Student: This site on a bacteriophage protein from Hyphomicrobiales has aromatic side chains on its strands and many charged and polar ones in its loops. How does a 65-residue minibinder satisfy both kinds of chemistry?

The target sequence: MLASAFESYRQAIKSRHLSLVWHGYGSAIFLEIGELSTQQRRDGSDGNPKGEYTVMIEWSWRIESEAAILAGSWTDEQNWDEIFEPLVGRRIEDVVLFARLPELSITLEKGRYFTSFMTAEGQPAWTIFRNSRDDGKVSSISVVAGHVVEAFE

The starting binder: MKEVVRRLEGYAKLAKEQPEKVDLSELYILVYKINEDYADELANAKNPEELEQTIEQLIEIFKAQ

Tutor: We can compare variants with the running best, round by round. The structures and binding effects are computed, not measured, and may be mistaken.

Student: Does Leu51Phe, in the binder's fourth helix, improve complementarity with the target?

Tutor: No, predicted binding worsens. Neither this variant nor the start can be placed reliably on the target, so contacts offer no explanation.

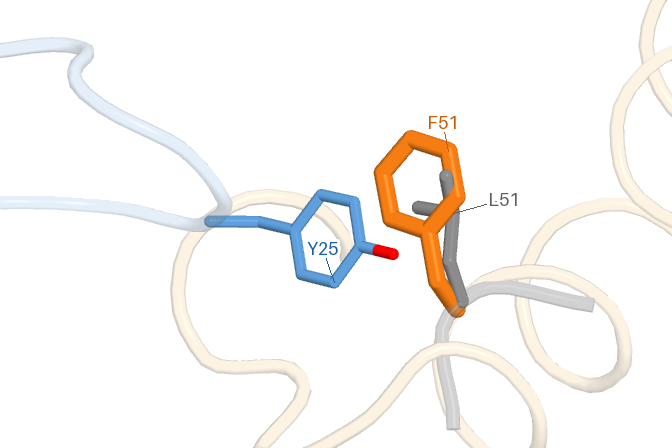
Leu51Phe is shown near target Tyr25, with the old side chain gray, the new one orange and the target's residues blue. Each close-up shows one of several predicted models, with close polar atoms joined by dashes; the text goes by what most predictions agree on, which may be fewer bonds.

Student: Briefly: Ser25Arg/Glu41Gln, in helices 2 and 3, and binding?

Tutor: Essentially no predicted effect. The binder's placement is still uncertain, and the start remains the running best.

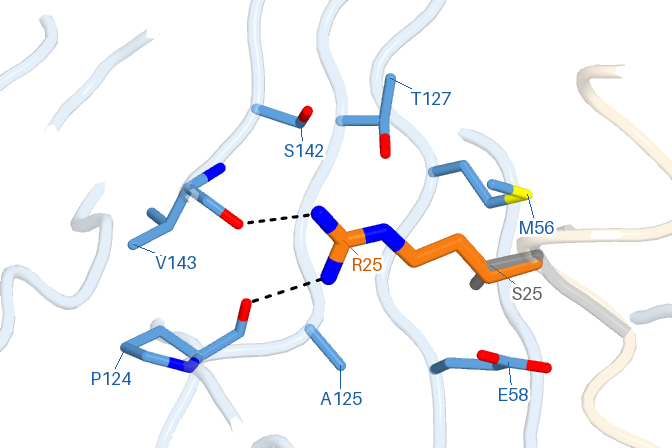
Ser25Arg is shown with target residues including Met56, Glu58 and Thr127.

Student: Is Ser25Asp/Leu42Met, in the same two helices, a stronger binder than the running best?

Tutor: No, it is predicted to be weaker. There is no dependable pose to interpret, and the two substitutions cannot be judged separately.

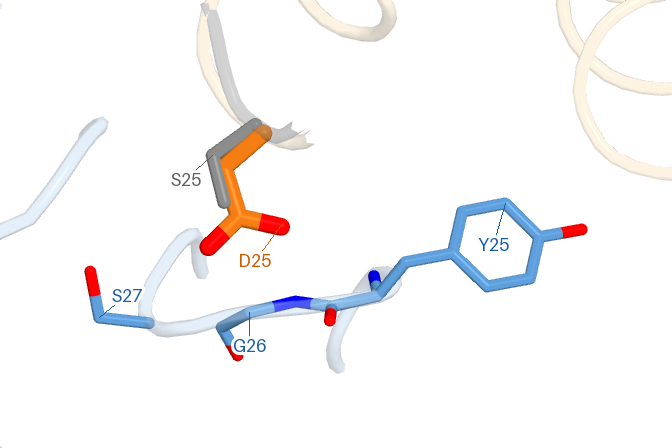
Ser25Asp is shown near target Tyr25, Gly26 and Ser27, with the old binder laid onto the new pose.

Student: Is binding worse or better with Glu36Arg/Tyr38Asp, in helix 3?

Tutor: Far better in the prediction, and a credible pose appears. Binder Arg36 rests against target Gln39 and Lys50, while binder Asp38 forms a salt bridge with target Arg42. A carboxylate plausibly suits that arginine-bearing loop, though this round cannot divide the credit. Both substitutions carry forward.

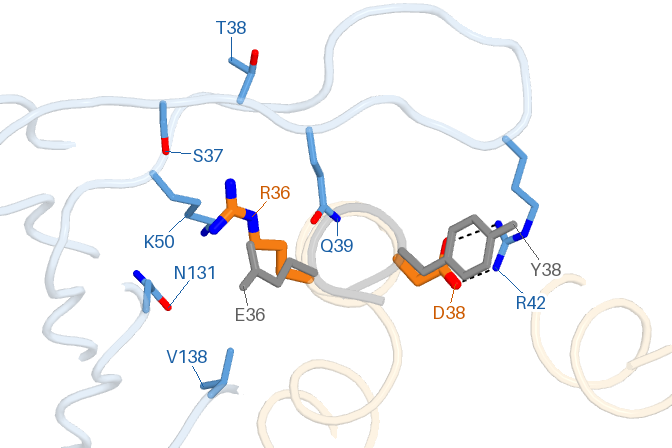
Glu36Arg/Tyr38Asp is shown with target residues including Gln39, Arg42 and Lys50.

Student: Does Asn44Tyr, later in helix 3, improve the fit?

Tutor: No, predicted binding is about unchanged. The asparagine only grazes target Trp22 and Asn48; tyrosine lies against target Trp22 and Arg41 and hydrogen-bonds to the Asn48 backbone. Binder Leu24 and Arg36 lose contacts, however, which may cancel the gain. Asn44 stays.

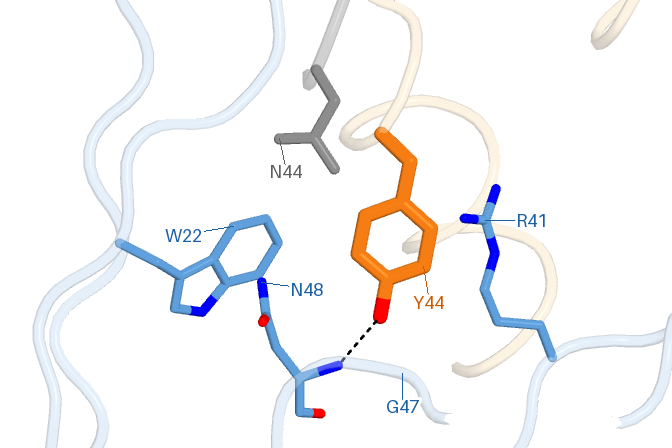
Asn44Tyr is shown with target Trp22, Arg41, Gly47 and Asn48.

Student: In short, what does Asp37Val in helix 3 do to binding?

Tutor: It improves predicted binding and joins the running best. Aspartate hydrogen-bonds to target Gln39 and the backbone of target Asn48. Valine instead nestles against target Gln39, Gln40 and Arg41, perhaps because the carbon stretches of these polar side chains suit a small nonpolar partner. Other contacts shift too: the hydrogen bond from binder Asp40 to target Asn48 gives way to one from binder Asn44.

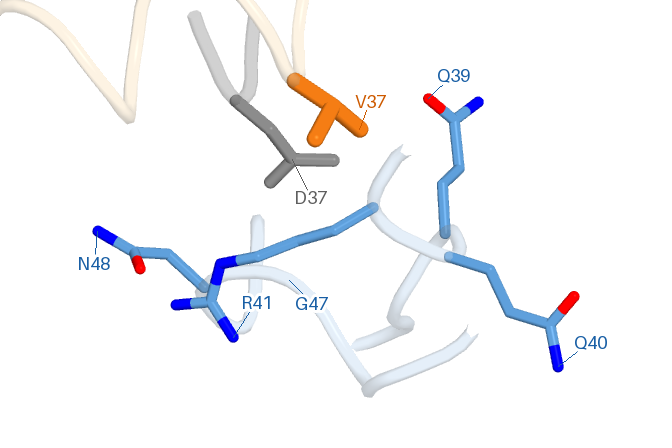
Asp37Val is shown with target Gln39, Gln40, Arg41, Gly47 and Asn48.

Student: Does the Asp38Trp variant bind more strongly than the running best?

Tutor: No, it is modelled as far weaker. Tryptophan still touches target Arg42 but cannot replace the salt bridge. That suggests the charge pairing matters more than bulk, and Asp38 stays.

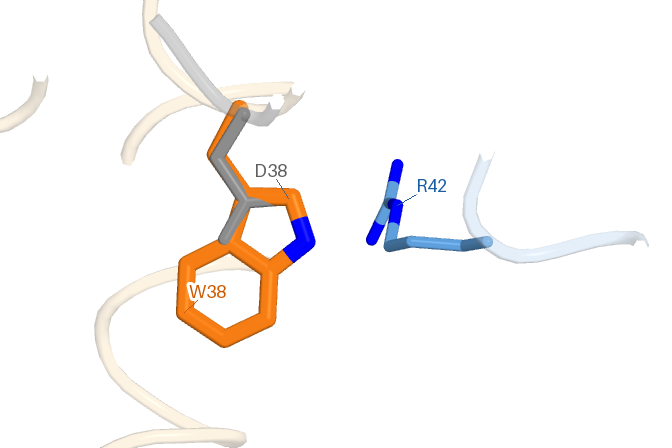
Asp38Trp is shown with target Arg42.

Student: Is binding worse or better with Leu24His/Ser25Trp, in helix 2?

Tutor: Far worse, as computed. Histidine keeps leucine's contact with target Tyr25, and tryptophan reaches target Met56, Ala125 and Thr127. But both positions lose their hydrogen bonds to target Glu58, and binder Ile29 leaves target Phe129. The helix may sit less well, though neither substitution can be singled out.

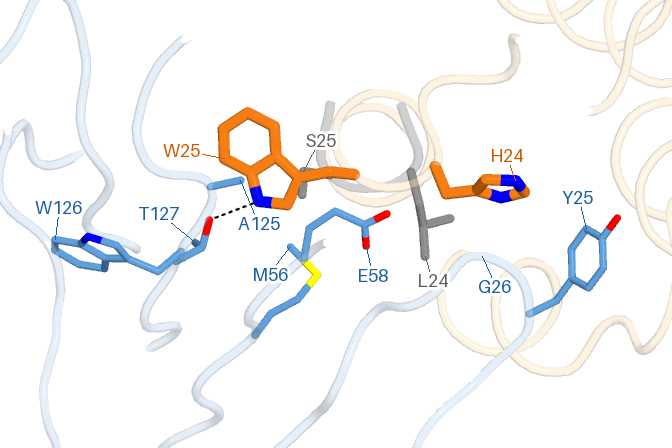
Leu24His/Ser25Trp is shown with target residues including Tyr25, Met56, Glu58 and Thr127.

Student: Does Tyr32Thr/Lys33Ile, further along that helix, improve complementarity?

Tutor: No, predicted binding worsens sharply. Binder Tyr32 contacts target Lys50, Phe129 and Val138 and hydrogen-bonds to target Asn131; threonine keeps only Phe129. Isoleucine presses against target Glu153, which lysine scarcely reaches, and binder Tyr28 loses its hydrogen bond to target Lys50. Any of these changes could contribute.

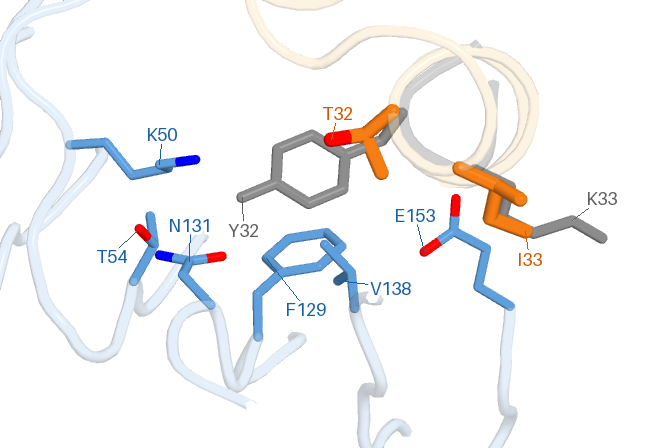
Tyr32Thr/Lys33Ile is shown with target residues including Phe129, Asn131 and Glu153.

Student: Briefly: Ala45Ser, in the loop after helix 3?

Tutor: It impairs predicted binding. Either side chain only brushes target Tyr25. Binder Asp40 loses some packing against target Lys50, but the contacts give no clear explanation.

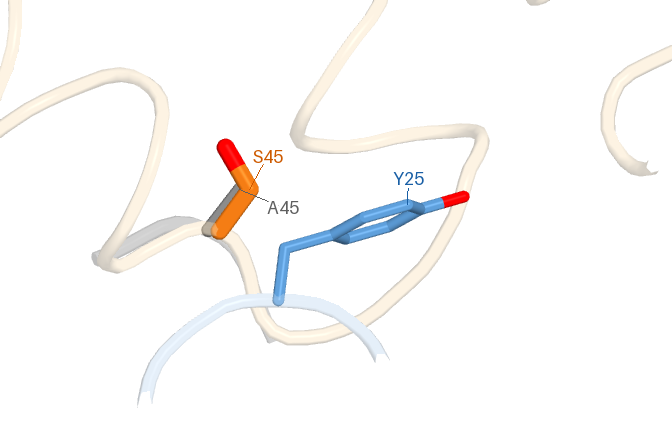
Ala45Ser is shown with target Tyr25.

Student: Is Tyr28Phe, in helix 2, a stronger binder than the running best?

Tutor: No, far weaker in the prediction. Both rings lie against target Phe30, Met56 and Phe129, but phenylalanine lacks the hydroxyl that hydrogen-bonds to target Lys50. Binder Asp40 also loses its salt bridge to that lysine. The hydroxyl may therefore organize a polar network beside the hydrophobic patch.

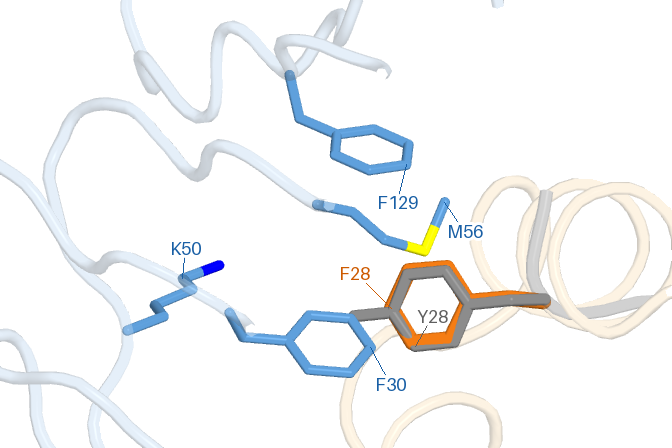
Tyr28Phe is shown with target Phe30, Lys50, Met56 and Phe129.

Student: Is binding worse or better with Val37Glu?

Tutor: It is expected to be worse. Glutamate touches target Gln39 and Arg41 but loses Gln40 and forms no salt bridge. Both acidic residues trail valine here, so a nearby arginine apparently does not guarantee a useful charge pair.

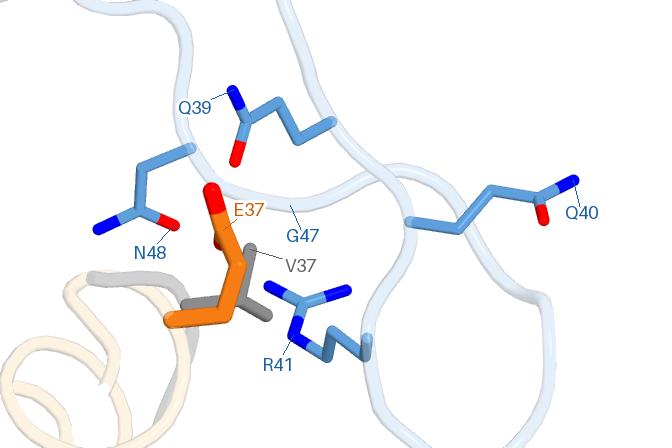
Val37Glu is shown with target residues including Gln39, Gln40 and Arg41.

Student: Does Tyr32Leu improve the fit at the interface?

Tutor: No, modelled binding is about the same, and Tyr32 stays. Leucine keeps only the contact with target Phe129, so the hydrogen bond to target Asn131 seems dispensable. The earlier drop with Tyr32Thr/Lys33Ile might reflect threonine's smaller size, the isoleucine, or both.

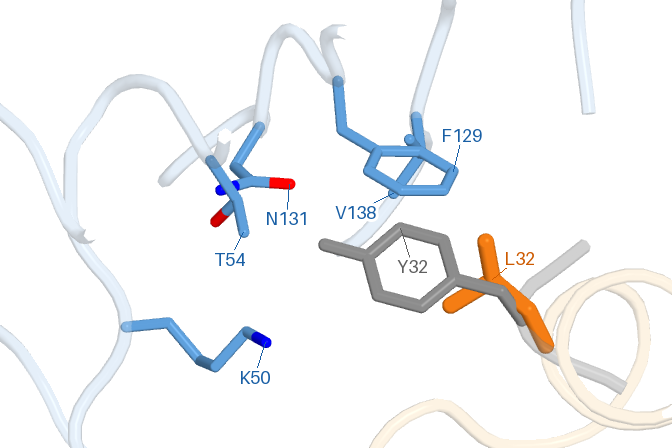
Tyr32Leu is shown with target residues including Phe129, Asn131 and Val138.

Student: Leu24Phe and binding?

Tutor: It improves predicted binding and carries forward. Leucine contacts target Tyr25 and has a backbone hydrogen bond with target Glu58. Phenylalanine gives up that bond but spans target Tyr25, Ala28 and Glu58. A broad nonpolar ring probably covers this surface better.

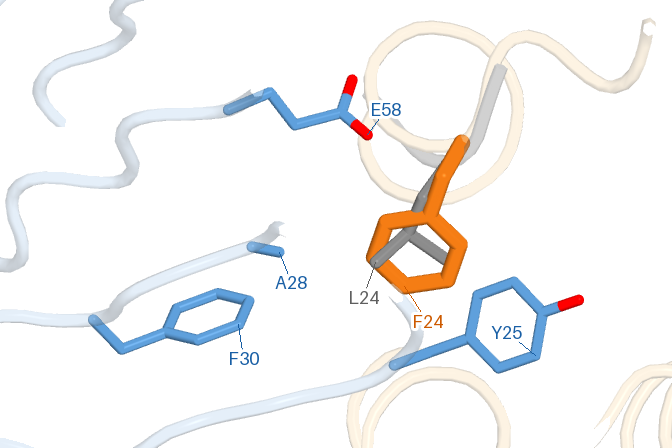
Leu24Phe is shown with target Tyr25, Ala28, Phe30 and Glu58.

Student: Is the Ser25Phe variant stronger than the running best?

Tutor: No, predicted to be roughly equivalent. Serine's hydrogen bonds to target Glu58 give way to packing against target Met56, Glu58, Ala125, Trp126 and Thr127, while binder Phe24 and Ile29 each lose some contact. It looks like an even trade, and Ser25 stays.

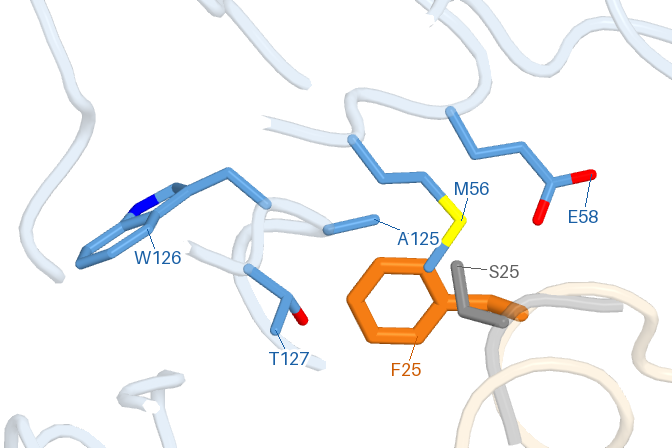
Ser25Phe is shown with target Met56, Glu58, Ala125, Trp126 and Thr127.

Student: Is binding worse or better with Glu52Tyr, in helix 4?

Tutor: Neither; the prediction hardly changes. That fits a position where neither residue makes lasting contact with the target. Glu52 stays.

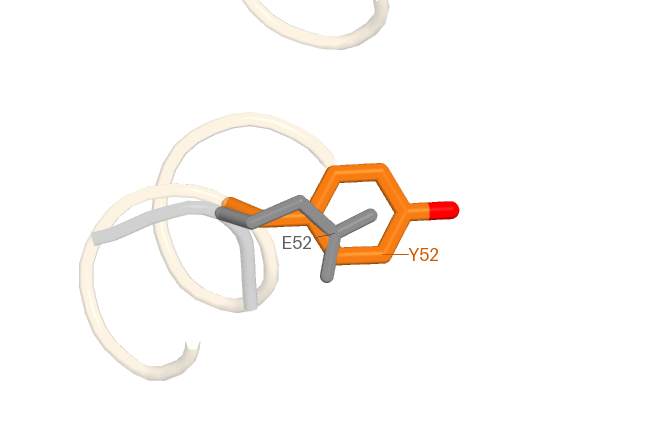
Glu52Tyr is shown with no target residue close enough to draw.

Student: Which design ranks highest overall?

Tutor: Leu24Phe/Glu36Arg/Asp37Val/Tyr38Asp, which has a confidently modelled interface and is predicted to bind far better than the start.

Its sequence: MKEVVRRLEGYAKLAKEQPEKVDFSELYILVYKINRVDADELANAKNPEELEQTIEQLIEIFKAQ

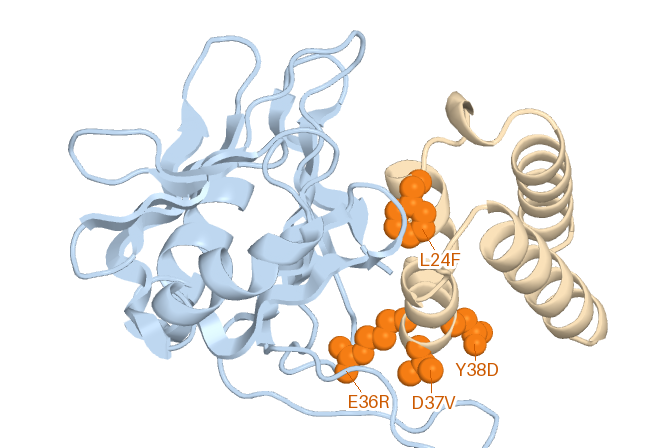
The final complex is shown with the target pale blue, the binder pale orange and side chains that differ from the start as orange spheres.

Student: What does this target want from a binder?

Tutor: Against the target's strands, the predictions favor substantial nonpolar side chains on helix 2: phenylalanine at binder position 24, tyrosine or leucine at 32, and especially tyrosine at 28, whose hydroxyl reaches target Lys50. Position 25 accepts serine or phenylalanine.

Along the target's loops, they favor valine at binder position 37 and aspartate at 38, paired with target Arg42. Binder Asp40 and Glu41 add modelled salt bridges to target Lys50 and Arg41, respectively, though no round changes either alone.

The predictions argue against an acid at binder position 37, serine at 45, trading the charge at 38 for bulk, or removing the hydroxyl at 28. Extra packing appears to bring little when it costs contacts elsewhere.